# Nanobody mutations against a Gemmata TIGR03067 protein

The target is a TIGR03067 domain-containing protein from Gemmata, possibly a single domain of it.

Target sequence: MRIPLLTVLTTIALVLAPARGADETTEKELKRFQGEWKVVELTKDGETRKRDKLKDQAWSFKGDKLVPLDNKDDVATIKIDPSKKPAALDIIDKSGDRVESIYKFTGDDKLTICGQTDGKRPTEFAAKKGSGAMLFVLERVKK

Starting nanobody, numbered sequentially along the chain: QVQLQESGGGLVQPGGSLRLSCAASGTTISSSIMGWYRQAPGKERELVASIGNRGRIKYAESVEGRFTISRDNVKNTLYLQMNSLKPEDTAMYYCRDYWGLSWGQGTQVTVSS

In silico complex, binder last:
């Protein structure tokens, strides 16, 4: 009975190669995020705070979720596109607000994220005075 | 140095109102995701209201319709107007610059007959 529904079939199979596109590369890259990371530096408006001023801020990445360990209710969803230059990272908070970011790994244990809350994805890893950018440097917490 | 200083807490009877203020320095709240959180004794700190970088406002279900979050970008100050207060609103209230990874020290709100 559905066949005539000609519609569906052709449509389904296709439209969705959603998980395919960046699948393997993106999934492999996402695995690099997994685990707990301490925030060791934050630069905002040209001023850098280091770990002694960050009160042990730490983030846990679990799947596509970012969980701040100082308040786990504030879980966010991340989406990455490692094909971009610099590689792109979107962080979507509980309210649906999106921070458009870039990221890079330095070895296996250092992650640098630069984000902008007022709309434009950064093109460099800097948070100059007046820019609205925020630069996070994270180090993996050793098990 | 980022500082968030809350004020406006106090003792109030049920049905009363309070307005909390959070004066910010070392950060610009107009481009930040800001929020009010509260923590009652023995409970986890919970989100009460937030205002996003593009102006999206969200409230906890328990306060929707009674509380109003706002900001004054000239004064770099976040506000929480709390109306129709109930005993269960009793808590320490905190201001947060979400991506600035900063918390205020808190202001106590006590709703009691």
């Amino acid at each position: 009975m559905r066949i005539p529904l000609l519609t569906v079939l052709t449509t389904i199979a296709l439209v969705l190669a959603p998980a395919r596109g960046a699948d393997e590369t993106t999934e492999k890259e996402l695995k690099r995020f997994q685990g707990e990371w301490k925030v060791v530096e934050l630069t905002k408006d040209g001023e850098t705070r280091k770990r002694d001023k960050l009160k042990d801020q730490a983030w846990s990445f679990k799947g596509d979720k970012l969980v701040p360990l100082d308040n786990k209710d504030d879980v966010a969803t991340i989406k990455i596109d490692p094909s971009k230059k610099p590689a792109a990272l979107d962080i979507i908070d509980k309210s649906g607000d999106r921070v458009e970011s870039i990221y890079k790994f330095t070895g296996d244990d250092k992650l640098t994220i630069c984000g902008q809350t007022d709309g434009k994805r950064p093109t460099e890893f800097a948070a100059k005075k007046g820019s609205g950018a925020m630069l996070f440097v994270l180090e993996r917490v050793k098990k | 140095q980022v500082q968030l200083q809350e004020s406006g807490g106090g003792l109030v009877q049920p049905g009363g109102s309070l307005r909390l203020s959070c004066a910010a320095s070392g950060t610009t709240i107009s481009s930040s995701i800001m929020g009010w959180y509260r923590q009652a004794p023995g409970k986890e700190r919970e989100l009460v209201a937030s205002i996003g970088n593009r102006g999206r406002i969200k409230y906890a279900e328990s306060v929707e319709g009674r509380f109003t979050i706002s900001r004054d970008n000239v004064k770099n100050t976040l506000y929480l107007q709390m109306n129709s207060l109930k005993p269960e609103d009793t808590a320490m209230y905190y201001c947060r610059d979400y991506w600035g990874l900063s918390w205020g020290q808190g202001t106590q709100v006590t709703v009691s007959s």

All structures and binding effects described here were inferred by computation, not observed in experiments.

## CDR3 and the hydrophobic patch

The first design made the mutation W99L in CDR3, where the tryptophan lay against a hydrophobic patch formed by the target's W59, I91, V99 and M134. It was expected to reduce affinity, so the starting nanobody remained the reference, the best design so far. Leucine reached only V99 and M134, suggesting that the smaller side chain covered too little of the patch in this setting.

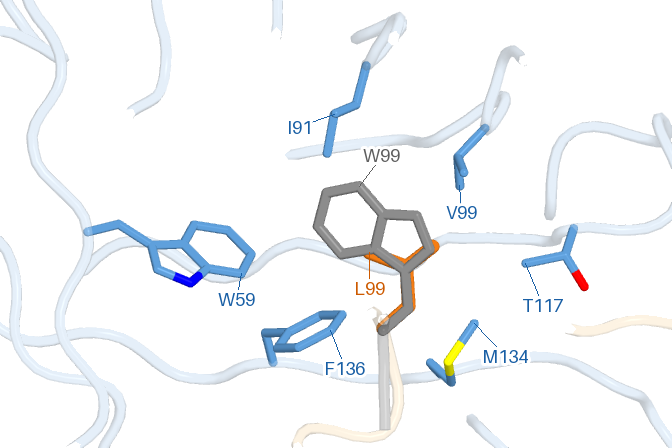
W99L near the target's W59, I91, V99 and M134, with the old side chain gray, the new one orange and target residues blue. Only one of the repeated predictions is pictured each time, with dashes for its possible hydrogen bonds; some don't hold up in repeat predictions, and the text doesn't count them.

The next design combined W99Y with S32D in CDR1 and D97E in CDR3. The binder's S32 had hydrogen-bonded to the target's K44, and its D97 had formed a salt bridge with the same lysine. Together, the mutations were expected to reduce affinity. Both new acids paired with K44, but the tyrosine lost the target's W59 and I91, touching V99, T117, M134 and F136. Poorer coverage of the patch may have outweighed the added charge pairing.

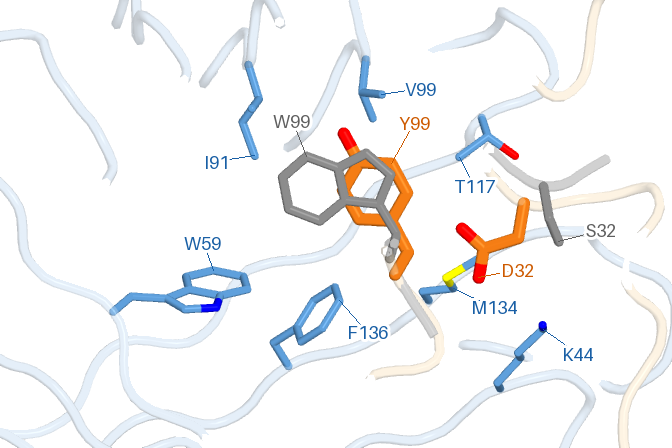
W99Y and S32D with the target's K44, W59, I91, V99 and M134.

## CDR1, CDR2 and the surrounding contacts

S31D in CDR1 was paired with G52R in CDR2. The backbone of S31 had hydrogen-bonded to the target's T117, while G52 only grazed the target's D97. A large reduction in affinity was expected. The variant could not be placed reliably on the target, leaving no contacts to explain the loss.

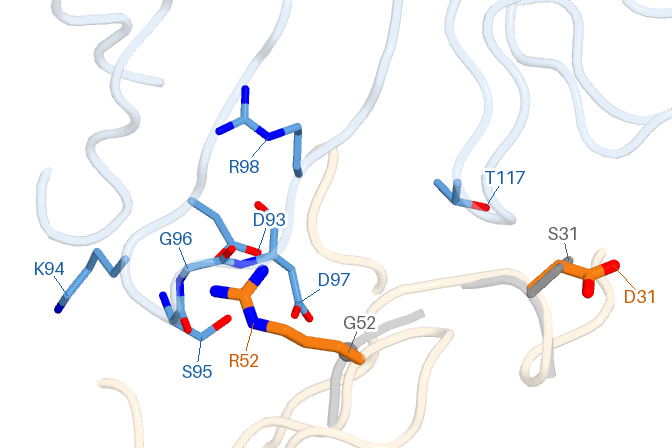
G52R and S31D, overlaid on the earlier design's pose, near the target's S95, D97 and T117.

Another design joined S32Y and K58Y to W99L. In the reference, S32 bonded to the target's K44, K58 in CDR2 rested against its S95, and W99 covered the hydrophobic patch. This combination was expected to enhance affinity and became the reference. Y32 lay against the target's K44, G132 and M134 and hydrogen-bonded to D45, while Y58 covered K94 and S95. L99 now reached W59, P68, I91 and F136, and the binder's N-terminus met the target's E47.

Tyrosine suits such surfaces because its ring can lie along a lysine's hydrocarbon stem while its hydroxyl remains available for bonding. Since W99L alone had been unfavorable, the tyrosines probably supplied the gain or helped the leucine settle differently, though their roles were not separated.

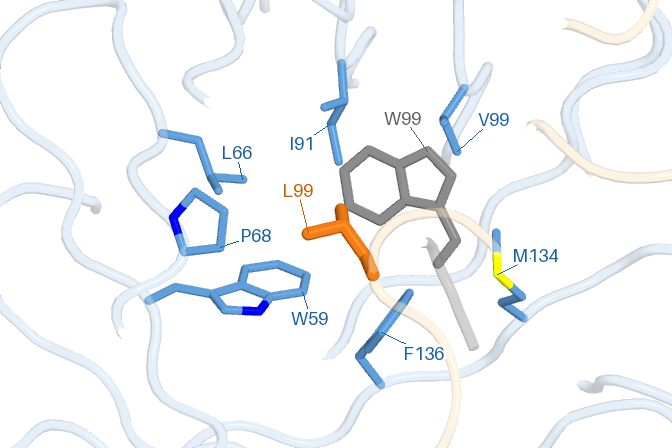
W99L with the target's W59, P68, I91 and F136.

G52R was then tried alone, again replacing the glycine at the fringe of the target's D97. It was expected to reduce affinity sharply. Yet the arginine formed salt bridges with the target's D97 and D118 and a hydrogen bond to the T117 backbone. Meanwhile, the binder's I33 lost the target's D97, and Y32 lost its bond to D45. The long side chain may have displaced neighbors that mattered more than its own charge pairs.

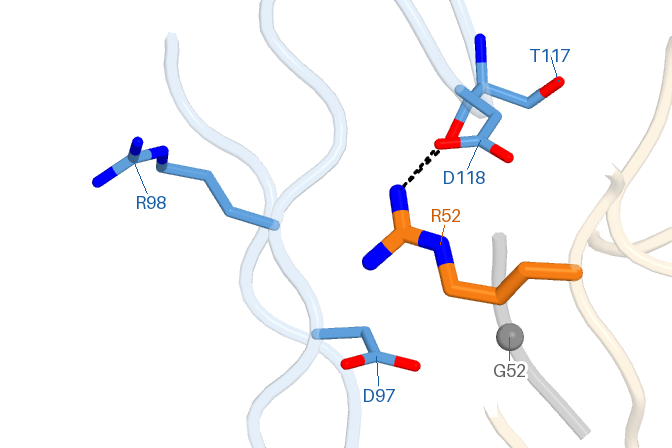
G52R beside the target's D97, T117 and D118.

S31F, Y32N and Y98H came together. S31 had only brushed the target's T117 and G132, Y32 had spanned K44, G132 and M134, and Y98 in CDR3 had rested on D74, D93 and V99. The design was expected to reduce affinity greatly. F31 made a backbone hydrogen bond to T117, but N32 and H98 kept only faint contacts, and the binder's N-terminus left the target's E47. Losing the broad tyrosine surfaces was a plausible cause, although no single mutation could be blamed.

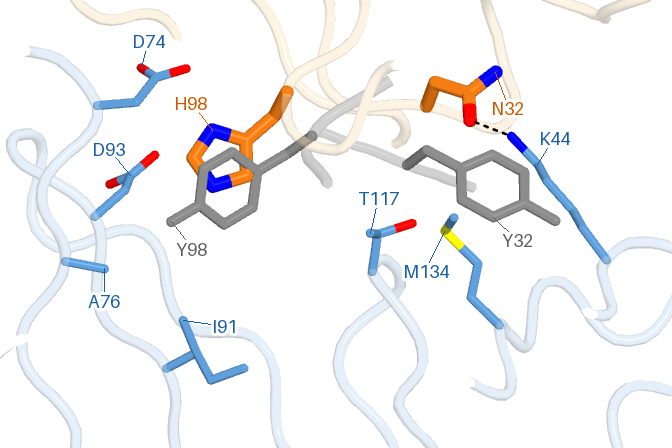
Y98H and Y32N with the target's K44, D74, D93 and M134.

The following design carried Y32R and S102R, replacing the tyrosine against the target's K44 and a CDR3 serine bonded to the backbone of its K53. Expected affinity fell steeply. R32 brought a positive charge close to K44, and R102 found no stable partner. Charge repulsion and the loss of both original contacts probably contributed.

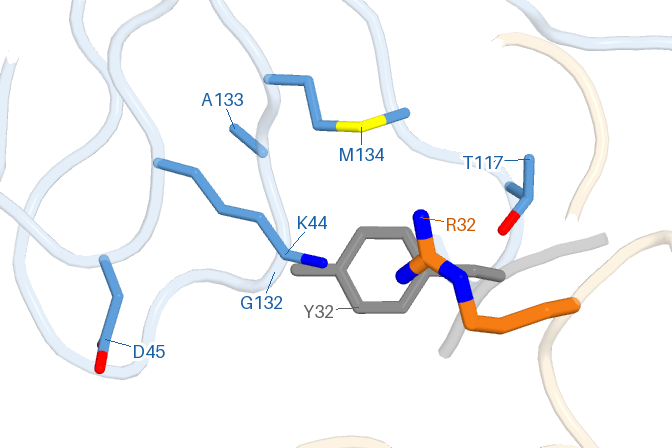
Y32R near the target's K44, D45, G132 and M134.

N53T changed a CDR2 asparagine that leaned on the target's T117. It was expected to enhance affinity and was carried into the new reference. Threonine hydrogen-bonded to both T117 and D118, suggesting that a short side chain with a hydroxyl fitted this polar loop better.

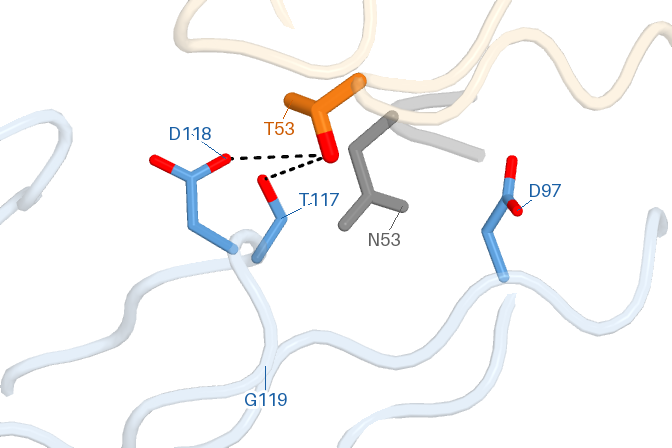
N53T beside the target's T117 and D118.

## CDR3 along the target's strands

L99F and L101I altered CDR3, where L99 touched the target's W59, P68, I91 and F136, and L101 touched L42, K44 and R49. The pair was expected to reduce affinity substantially. F99 traded P68 for M134, and I101 traded K44 for L54. Farther away, the binder's V2 lost its backbone bonds to the target's E47 and R49, and Y32 lost its bond to D45. The altered shapes may have shifted the binder enough to disturb these contacts.

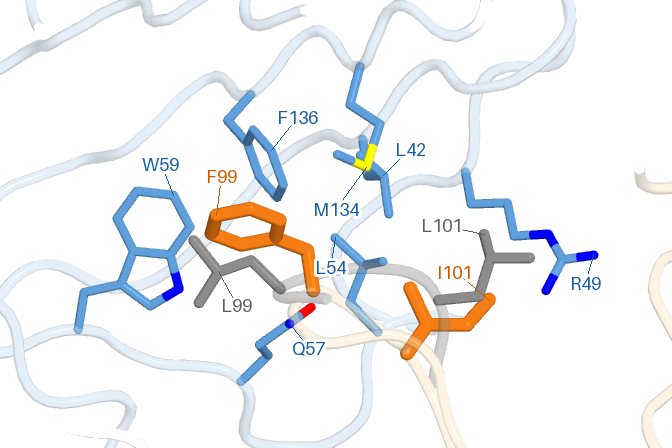
L99F and L101I with the target's L42, R49, L54, W59, M134 and F136.

L101A shortened the leucine that lay against the target's L42, K44 and R49. Affinity was expected to stay about the same, and the reference was kept. Alanine still touched R49, and its backbone hydrogen-bonded to Q57. The leucine's bulk was apparently dispensable, or the new bond compensated for it.

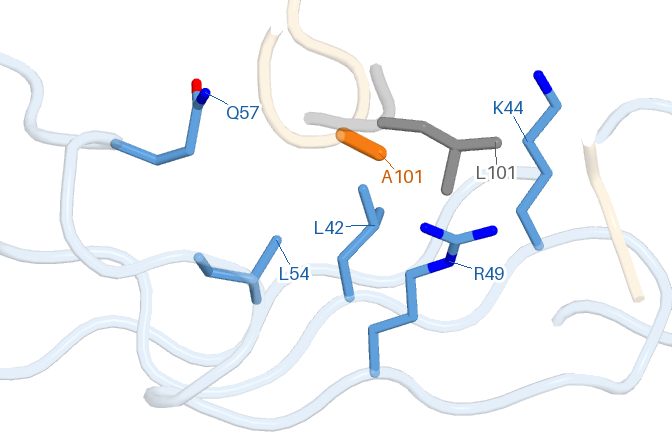
L101A near the target's L42, K44, R49 and Q57.

Y58K was combined with L99F. Y58 had hydrogen-bonded to the target's K94 and covered K94 and S95, while L99 occupied the hydrophobic patch. Here the expected reduction in affinity was large. No dependable binding arrangement emerged, so contacts could not explain it. Restoring a lysine near the target's K94 may have hurt, but L99F had also appeared in an earlier unfavorable pair.

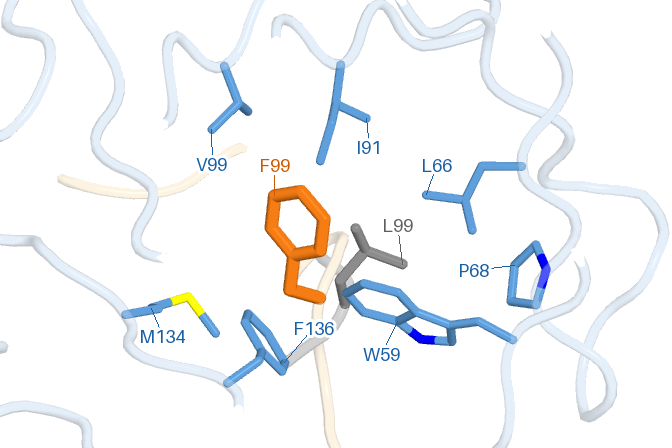
L99F with the target's W59, P68, I91 and F136.

## Around the target's T117 loop

T53I replaced the threonine that hydrogen-bonded to the target's T117 and D118. This was expected to reduce affinity markedly. Isoleucine touched both residues without bonding to them, and the binder's framework residues R45 and L47 lost contacts with the target's D70 and D74. Both side chains are branched, so the likely problem was putting a larger, nonpolar group against a polar loop.

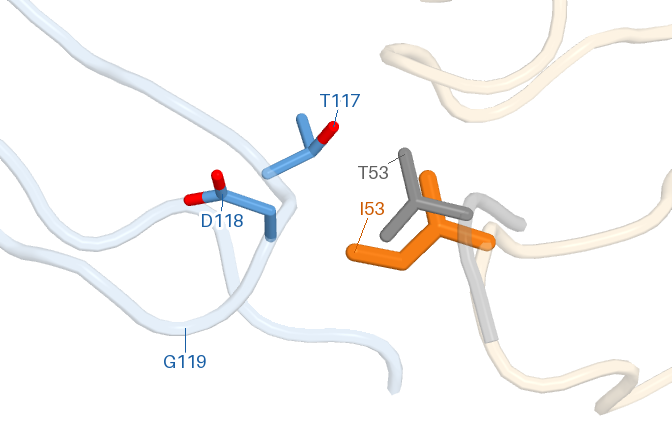
T53I beside the target's T117 and D118.

S31R lengthened the CDR1 serine that skimmed the target's T117 and G132. Expected affinity was essentially unchanged, and the mutation was not kept. R31 reached the target's G130 and G132 and hydrogen-bonded to the G130 backbone, while its own backbone bonded to T117. The binder's T53, however, exchanged its earlier bonds for one to the T117 backbone. These gains and losses may have cancelled.

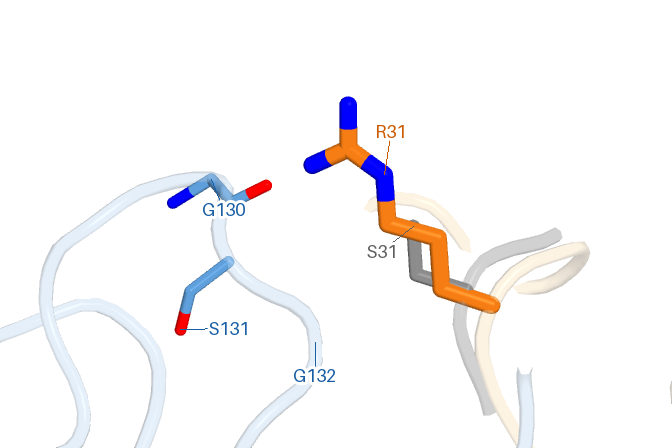
S31R near the target's G130, S131 and G132.

I33P changed a CDR1 isoleucine resting on the target's D97 and T117. It was expected to reduce affinity by a wide margin. Proline kept only T117, and the binder's V2 and R45 lost their hydrogen bonds to the target. Proline restricts the backbone and lacks an amide hydrogen, so it may have distorted the loop as well as shrinking the contact.

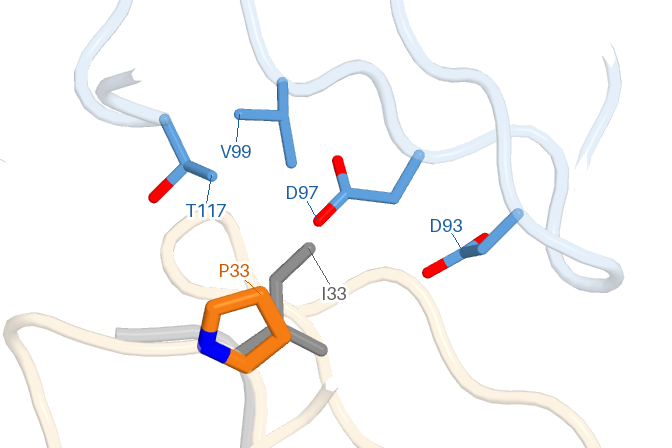
I33P with the target's D97 and T117.

## CDR3 beside the target's D74 and Q57

Y98F was paired with L101G. Y98 had lain against the target's D74, I91, D93 and V99, and L101 against L42, K44 and R49. The design was expected to enhance affinity and became the reference. F98 kept the same neighbors without a hydroxyl, while G101 gave up the leucine's contacts and bonded to Q57 through its backbone. Burying one less polar group or giving CDR3 more freedom could have helped, but neither mutation was tried alone.

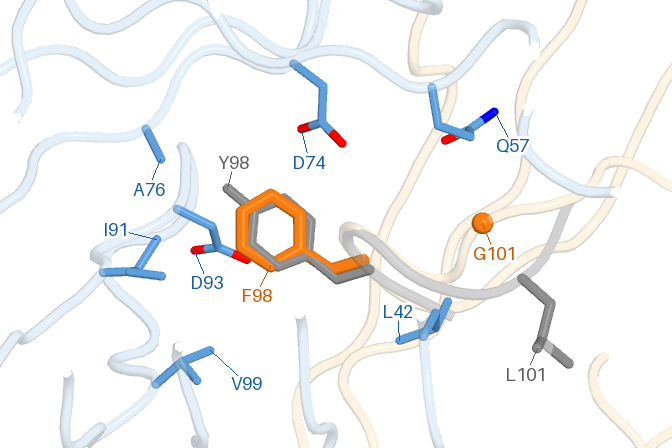
Y98F and L101G with the target's L42, Q57, D74, I91, D93 and V99.

## What the target wants from a binder

The best design carried S32Y, N53T, K58Y, Y98F, W99L and L101G. It was expected to enhance affinity greatly over the start, and its interface was modelled with confidence.

Final sequence: QVQLQESGGGLVQPGGSLRLSCAASGTTISSYIMGWYRQAPGKERELVASIGTRGRIYYAESVEGRFTISRDNVKNTLYLQMNSLKPEDTAMYYCRDFLGGSWGQGTQVTVSS

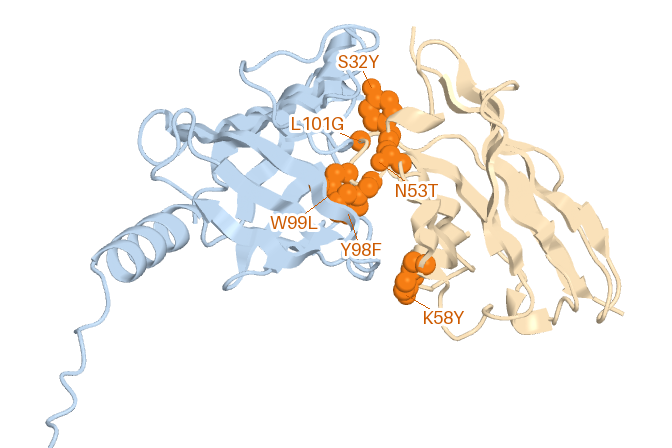
The whole final complex, with the target pale blue, the binder pale orange and side chains that differ from the start as orange spheres.

The predictions favor a nonpolar CDR3 core, with phenylalanine at binder position 98 against the target's I91 and V99, and leucine at 99 against W59, P68, I91 and F136. That leucine was favored only alongside tyrosines at 32 and 58, which lay against the target's K44 and K94. They also favor a small hydroxyl-bearing residue at 53, facing T117 and D118, and keeping glycine at 52 and isoleucine at 33. Position 101 could be small, and a longer side chain at 31 brought no clear benefit.

Around this core, the binder's R56, R96 and D97 formed salt bridges with the target's D97, D70 and K44, respectively, while framework residues Y37, R45 and W103 engaged the target's loop from D70 to D74. These contacts persisted in the best design, though their individual importance was not tested.

The predictions disfavor arginine at binder position 52, isoleucine at 53 and proline at 33. With less certainty, because the mutations came in combinations, they also disfavor phenylalanine at 99, histidine at 98 and positive charges at 32 or 58, near the target's lysines.